# Fitting a minibinder to a Leptospira DUF6908 protein

How can one small protein cover a greasy helical surface bordered by charges, while also satisfying the backbone of an exposed strand? Nonpolar side chains need a close fit, charged ones need water or a partner, and the strand needs well-aligned hydrogen bonds. This is the problem posed by our target, a DUF6908 domain-containing protein from Leptospira, of which the sequence here may be a single domain.

Target sequence: MKTIHGIIRKHGGKRGIEESSVRIEKEQESVLEIESIGKGPRGYDAIQVTQLVSREGEWIANPKIQFEIILFGTWKMDGEELKYEKQILYFPYTYIQEHMLEKDEVFEMNEDGQIKHTNQKKLNALKVLSYLWDGIFEEQGYLELYRSKNQSGEKKV

Starting binder: MKKYTKEEKLAFAKKLAKKNPELAKEFAEAVEDGESKVNYIAELIKEALDSGIIKTAERPLGVVPVEEDDEDYDELF

In silico complex, binder last:
């Protein structure tokens, strides 16, 4: 998730993405959209990442993935010193393919809005998908496209 | 949309395993489980293999480091 994370940081991090969404157009080929969607199912901050592709002159979402953003830390040895290292997990919990009328949910919720079941097989598949997806966004140059269009770091209101 | 056979998908997993064994294992398990999005994942793997972007994982999937010179934690997330 380093490409999506890098774009969010250049957009002003949590504050920036909560103020305005990211939309990066790659010349009639594809669009990358990143938006804050408030809180996820477990109450963590959440984003939606959408790829739009052109099909027969129309933009089609293909796909949308929603992530909870979880800060955590681990203790790590740095030589002989024990060091607390902060890390961020992008946890994929929803996959939406609107063109196919397809929606996959990692969390199954009870009537009280609590998590009843976590579908580990769906979660593992979305982790794989998100890793590959992010690597392709890097190869397609979306971080550099964002930079060239938003160089002063200013965001529109 | 390009569709791949199960044999083709497992062949992608073998190529993937040379660079990223964890990713290859998770993909092969998704193929065995019959996940509905597996063909789309296979398309992405093919593209990633062809462009040479697959790397050895240093962290679990989805995890990124907080950089030392990053600003306030709350401004990140």
């Amino acid at each position: 998730m380093k490409t999506i994370h890098g774009i969010i940081r250049k957009h002003g991090g949590k504050r920036g993405i909560e103020e305005s969404s990211v939309r990066i157009e790659k010349e009639q080929e594809s669009v990358l959209e990143i938006e804050s969607i408030g809180k996820g199912p477990r109450g963590y901050d959440a984003i939606q990442v959408t790829q739009l592709v052109s099909r027969e002159g129309e933009w089609i979402a293909n796909p949308k993935i929603q992530f909870e953003i979880i800060l955590f830390g681990t203790w790590k040895m740095d030589g002989e010193e024990l060091k607390y290292e902060k890390q961020i997990l992008y946890f994929p919990y929803t996959y939406i393919q609107e063109h196919m009328l397809e929606k996959d949910e990692v969390f199954e919720m009870n009537e009280d809005g609590q998590i009843k079941h976590t579908n580990q097989k769906k979660l593992n598949a979305l982790k794989v998908l998100s890793y590959l997806w992010d690597g392709i966004f890097e190869e397609q140059g979306y971080l550099e496209l964002y930079r060239s269009k938003n160089q002063s770091g200013e965001k529109k209101v | 949309m390009k569709k791949y056979t199960k044999e083709e998908k497992l062949a992608f997993a073998k190529k993937l395993a040379k660079k990223n064994p964890e990713l290859a294992k998770e993909f092969a398990e998704a193929v065995e489980d019959g996940e509905s999005k597996v063909n789309y994942i296979a398309e992405l793997i093919k593209e990633a293999l062809d462009s040479g972007i697959i790397k050895t994982a240093e962290r679990p999937l989805g995890v990124v480091p907080v950089e030392e010179d990053d600003e306030d934690y709350d401004e990140l997330f």

The 77-residue binder lays helices 2 and 3 against the target's helical surface, pairs a short strand with the target's strand, and ends in an acidic tail. Nothing here is measured: all structures and effects on binding are computed predictions. Every mutation is in the binder, and each mutant is compared with its parent, the best design up to that point.

## The strand and its approach

Q: What effect does Val64Ile have on affinity for the target?

A: No discernible effect is predicted, so the starting design remains the parent. In the binder's strand, Val64 rests against target Met1, Lys2, His5, Ile88 and Tyr90. Isoleucine loses the packing with Lys2 and Ile88 but keeps the backbone hydrogen bond to Ile88. Both residues are beta-branched and suit a strand, which may explain the tolerance.

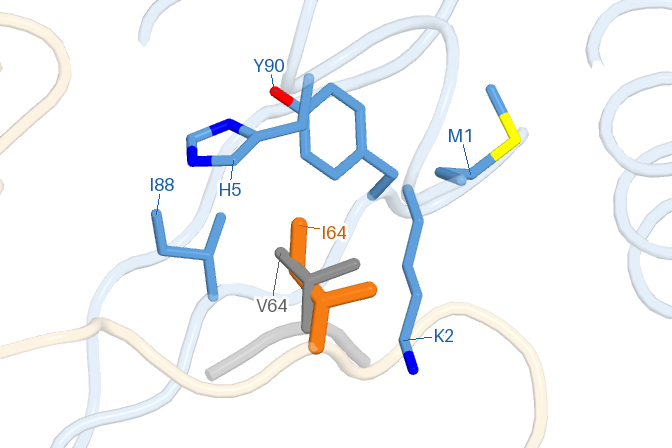
Val64Ile, with the old side chain in gray, the new one in orange, and target Met1, Lys2, His5, Ile88 and Tyr90 in blue. Here and below, any dashes link polar atoms that lie close in one sampled model; some don't hold up in repeat predictions, and the text doesn't count them.

Q: Does Gly62Val improve recognition of the target?

A: No, predicted recognition worsens, and glycine stays. Just before the binder's strand, Gly62 forms a backbone hydrogen bond with target Tyr90. The mutant has no reliable placement on the target. Valine may crowd this close approach or resist a backbone shape that glycine adopts easily.

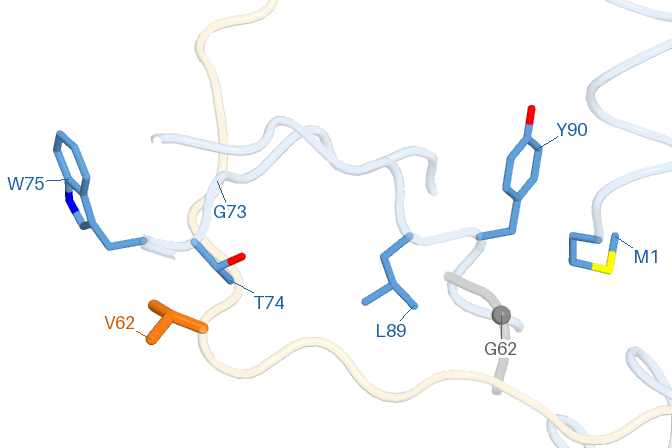
Gly62Val laid onto the parent's pose, near target Met1, Leu89 and Tyr90.

## Helix 3 and the loop before it

Q: Is Tyr40Asp a gain-of-affinity mutation?

A: No, it sharply reduces predicted affinity and is dropped. Tyr40, in helix 3, lies against target Pro63 and Leu129, whereas the aspartate mutant cannot be placed with confidence. The likely cost is twofold: a broad ring disappears, and a charge that needs water faces a nonpolar patch.

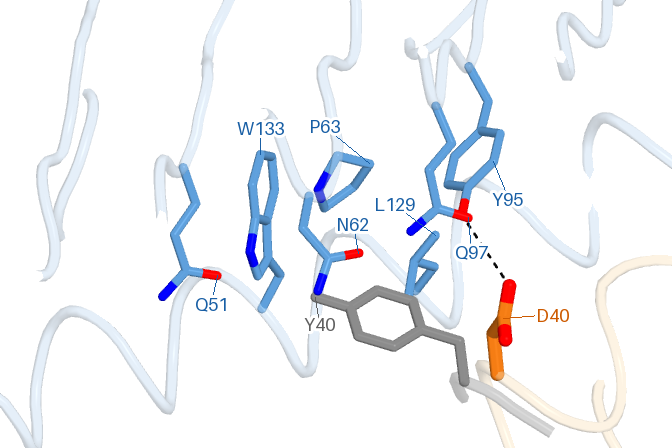
Tyr40Asp among target residues including Pro63, Tyr95, Leu129 and Trp133.

Q: Should the Glu35Met mutant bind worse than its parent?

A: Yes, it is expected to bind worse, so glutamate stays. Loop residue Glu35 touches target Lys122 and Ala125 and sits near the like charge of target Asp104. Methionine removes that apparent repulsion, yet the mutant's binding geometry becomes uncertain. Perhaps this lysine-lined edge suits a side chain that interacts well with water.

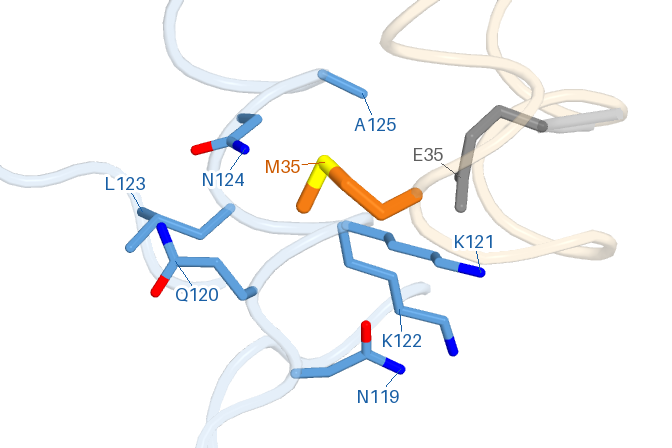
Glu35Met laid onto the parent's pose, beside target Lys121, Lys122 and Ala125.

Q: Does Leu44Val/Ile45Tyr strengthen, weaken or preserve binding?

A: It weakens binding greatly, by this estimate, and neither mutation is kept. In helix 3, Leu44 spans target Leu129, Leu132 and Ile136, while Ile45 meets target Leu132. No dependable complex emerges for the mutant. Valine might leave a gap and tyrosine might crowd the surface, but their effects cannot be separated.

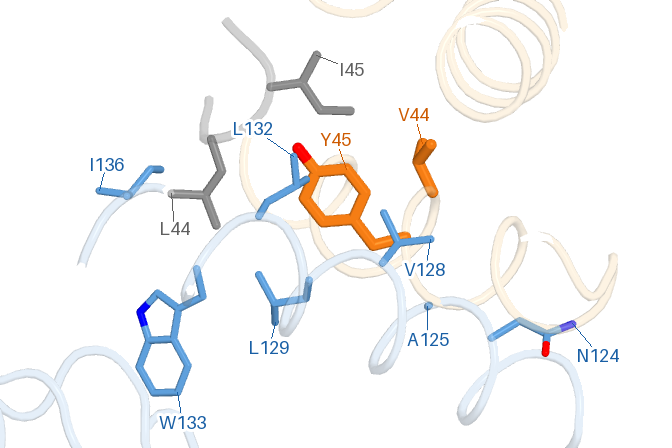
Leu44Val/Ile45Tyr laid onto the parent's pose, facing target Leu129, Leu132 and Ile136.

Q: Does Ile45Val compromise binding relative to the parent?

A: No, it is a predicted improvement and becomes the new parent. Valine touches target Leu132 just as isoleucine does, while in the tail binder Asp70 stops packing against target Arg9. These contacts do not explain the gain. One possibility is that a side chain shorter by one carbon lets helix 3 settle more comfortably.

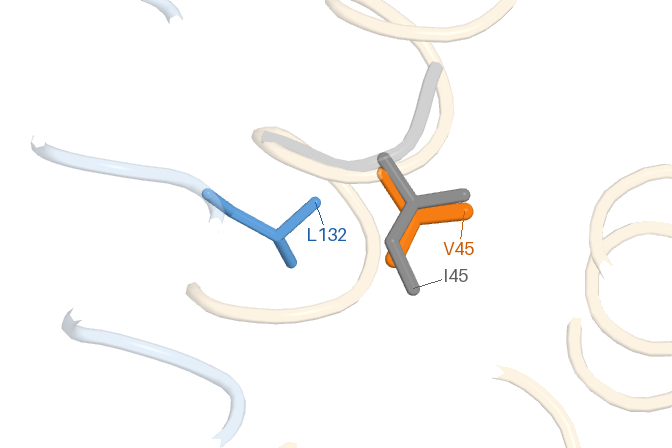
Ile45Val beside target Leu132.

## Around the edges of the interface

Q: How does Val64Ile/Asp70Leu affect affinity?

A: Computed affinity is essentially unchanged, and the parent stands. Ile64 keeps the strand's backbone bond to target Ile88, though not the packing against it. In the tail, Asp70 gives up a salt bridge to target Arg9, and leucine only grazes that arginine and target Lys86. Binder Asp69 also loses its bridge to Arg9, suggesting that these probably solvent-exposed pairs add little.

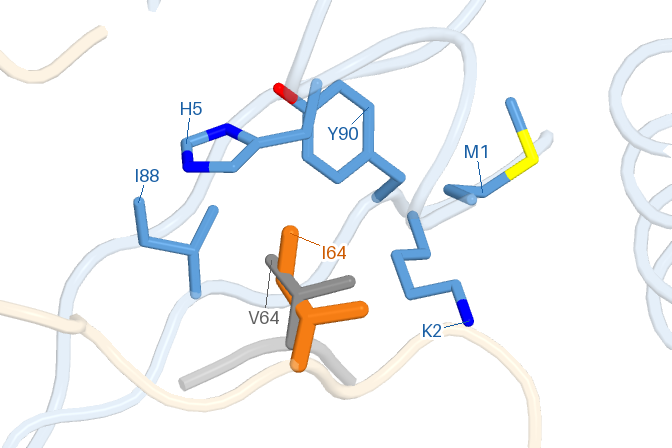
The Val64Ile mutation of this pair, with target Met1, Lys2, His5, Ile88 and Tyr90.

Q: Does Glu35Arg confer better recognition of the target?

A: No, modelled recognition is unaffected, and the mutation is not kept. Arginine trades the loop's contacts with target Lys122 and Ala125 for one with target Lys121. The repulsion from target Asp104 disappears, but no salt bridge replaces it. Since charge reversal is tolerated and methionine is not, being charged may matter more here than the sign.

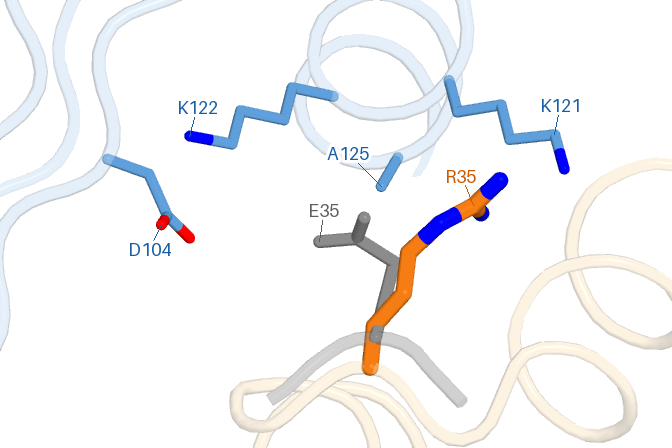
Glu35Arg with target Asp104, Lys121, Lys122 and Ala125.

## The helices facing target Val128

Q: Does Glu26Asp bring a gain in affinity?

A: No, it lowers predicted affinity and is discarded. In this parent, Glu26 of helix 2 hydrogen-bonds to target Asn124 and packs against both it and target Val128. Aspartate only brushes Val128. The binder shifts, making new hydrogen bonds elsewhere but losing the contact between its Val45 and target Leu132. With the charge unchanged, lost reach is a plausible cause, along with aspartate's poorer fit in helices.

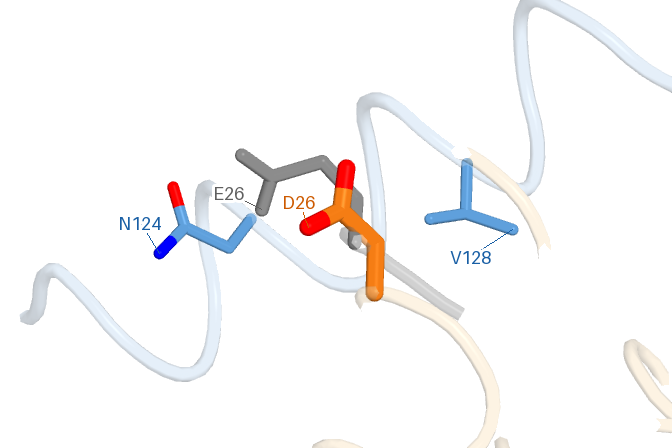
Glu26Asp with target Asn124 and Val128.

Q: Should the Ala30Leu mutant bind less well than its parent?

A: No, it is predicted to bind far better, and it becomes the parent. Ala30, in helix 2, scarcely reaches target Ala125, whereas leucine packs against both Ala125 and target Val128. It probably fills vacant space and shields nonpolar surface from water. Other contacts rearrange too: binder Asp74 gains a salt bridge to target Lys86, and binder Ile41 loses touch with target Ala125.

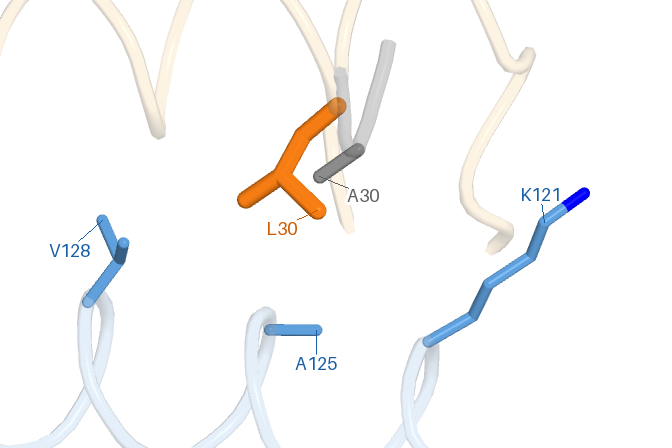
Ala30Leu with target Lys121, Ala125 and Val128.

Q: Is Ile41Leu likely to strengthen, weaken or preserve binding?

A: It weakens binding, by this estimate, so isoleucine stays. Ile41, in helix 3, rests on target Leu129; leucine keeps that contact and adds target Val128. The contacts alone do not account for the decline. The two side chains are isomers, so the position of the branch may matter to how the helices fit.

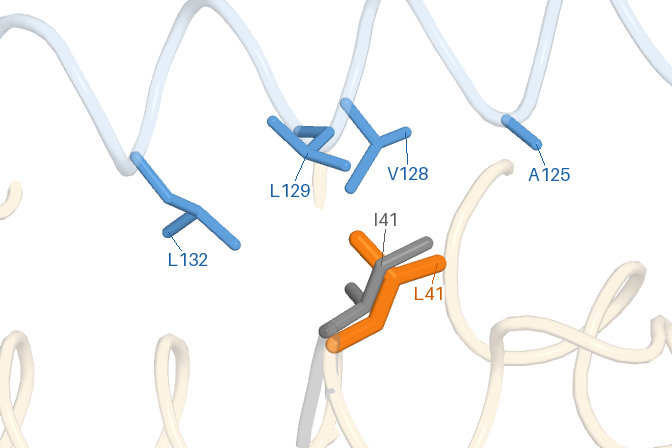
Ile41Leu with target Ala125, Val128, Leu129 and Leu132.

## The tail

Q: Does Leu76Phe compromise binding?

A: No, it matches the parent in the prediction, and leucine stays. Next to the binder's last residue, Leu76 only skims target Gly13 and Lys14. Phenylalanine lies more fully against both, but a ring resting on such an open surface probably buries too little to help.

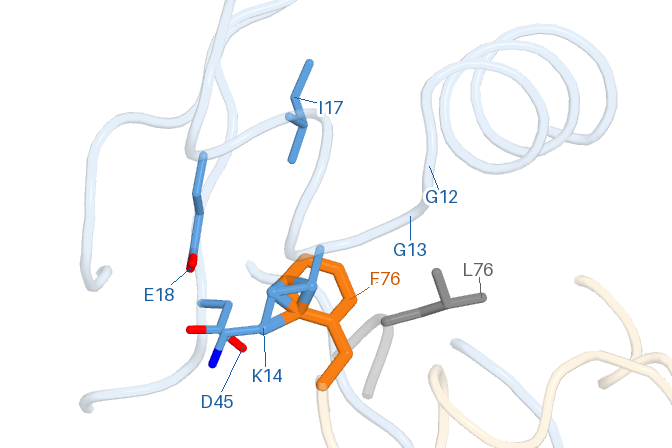
Leu76Phe near target Gly13, Lys14, Ile17 and Asp45.

Q: What does Asp74Leu do to affinity?

A: It has no discernible effect on computed affinity and is not carried forward. The tail's salt bridge from Asp74 to target Lys86 disappears, and leucine makes only glancing contact with target Arg9 and Ile88. The bridge appears dispensable, perhaps because water competes for both charges.

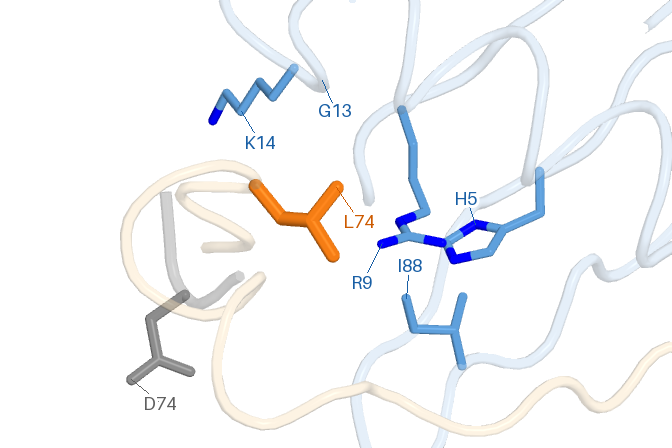
Asp74Leu, with the parent laid onto the mutant's pose, near target Arg9, Lys14 and Ile88.

Q: Does Leu76Tyr improve recognition?

A: No, predicted recognition stays level, and the parent is retained. Like leucine, tyrosine makes only faint contact with target Gly13 and Lys14. Three different large side chains now fare alike, which suggests that this position has no snug pocket to fill.

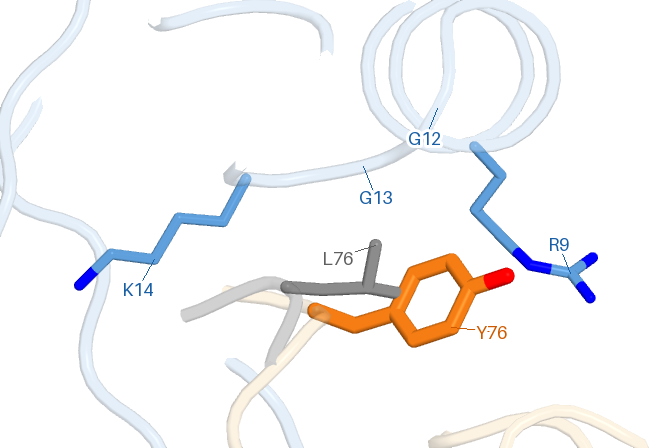
Leu76Tyr near target Arg9, Gly13 and Lys14.

Q: Is Asp74Glu an affinity-raising mutation?

A: No, modelled affinity is unchanged, so aspartate stays. Glutamate keeps the charge but loses the bridge to target Lys86, and just brushes target Lys14. As with leucine at this position, the lost pairing carries no evident cost, consistent with an adaptable tail.

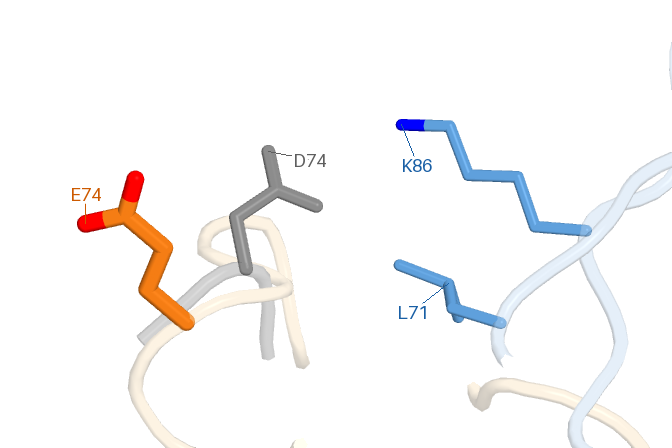
Asp74Glu with target Leu71 and Lys86.

## The connecting loops

Q: Should the Glu35Phe mutant bind worse than its parent?

A: Yes, it is expected to bind far worse and is dropped. In this parent, Glu35 touches target Ala125 and still lies near target Asp104. With phenylalanine, the binder has no trustworthy placement. Both nonpolar replacements fare poorly while arginine is tolerated, so this loop seems to favor a charged residue. The rigid ring may add crowding.

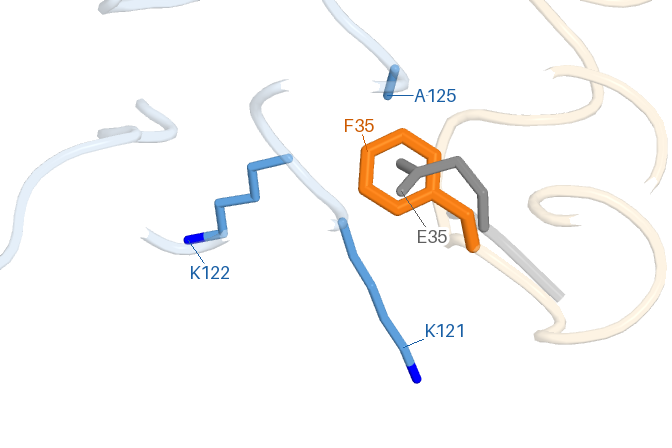
Glu35Phe with target Lys121, Lys122 and Ala125.

Q: Does Thr56Ala/Arg59Tyr strengthen, weaken or preserve binding?

A: It strengthens binding, by this estimate, and both mutations are kept. They lie in the loop leading to the binder's strand. Neither threonine nor alanine at 56 contacts the target consistently. At 59, arginine's salt bridge to target Glu85 gives way to a hydrogen bond from tyrosine, which also packs against target Gln87. That combination could explain the gain, but an effect of alanine on the loop cannot be excluded.

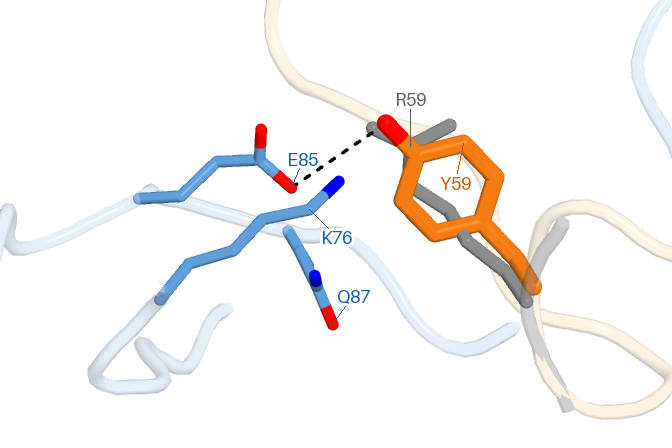
The Arg59Tyr mutation of this pair, with target Lys76, Glu85 and Gln87.

## The whole interface

The best design carries Ala30Leu/Ile45Val/Thr56Ala/Arg59Tyr. It is predicted to bind far better than the starting binder, with a confidently modelled interface.

Final binder: MKKYTKEEKLAFAKKLAKKNPELAKEFAELVEDGESKVNYIAELVKEALDSGIIKAAEYPLGVVPVEEDDEDYDELF

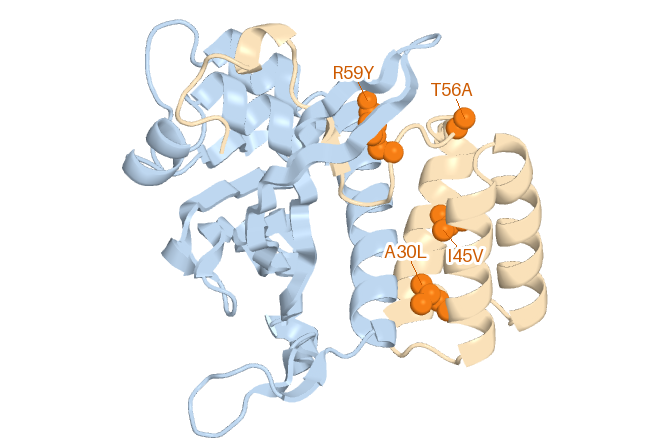
The final complex, with the target in pale blue, the binder in pale orange, and side chains that differ from the start as orange spheres.

What does this target want? The predictions favor well-fitted nonpolar packing over target Ala125, Val128, Leu129, Leu132 and Ile136. In the binder, that means leucine at 30, the source of the largest gain, with tyrosine at 40, isoleucine at 41 and compact valine at 45. Leu44 sits centrally on this surface, though it is never mutated alone. At 26, glutamate is favored over the shorter aspartate.

Along the target's strand, the favored binder has glycine at 62 and valine or isoleucine at 64, keeping backbone bonds to target Tyr90 and Ile88. Tyr59, accompanied by Ala56, suits target Glu85 and Gln87. In the tail, Phe77 nestles against target Ile8, Ile17, Ile47 and Ile69, but its importance is untested, and the mutations tried at binder positions 70, 74 and 76 make little predicted difference.

The predictions argue against aspartate at binder position 40, leucine at 41, valine at 62, and the Leu44Val/Ile45Tyr pair. They also favor keeping position 35 charged and avoiding nonpolar side chains there, even though its glutamate sits beside a like charge on the target.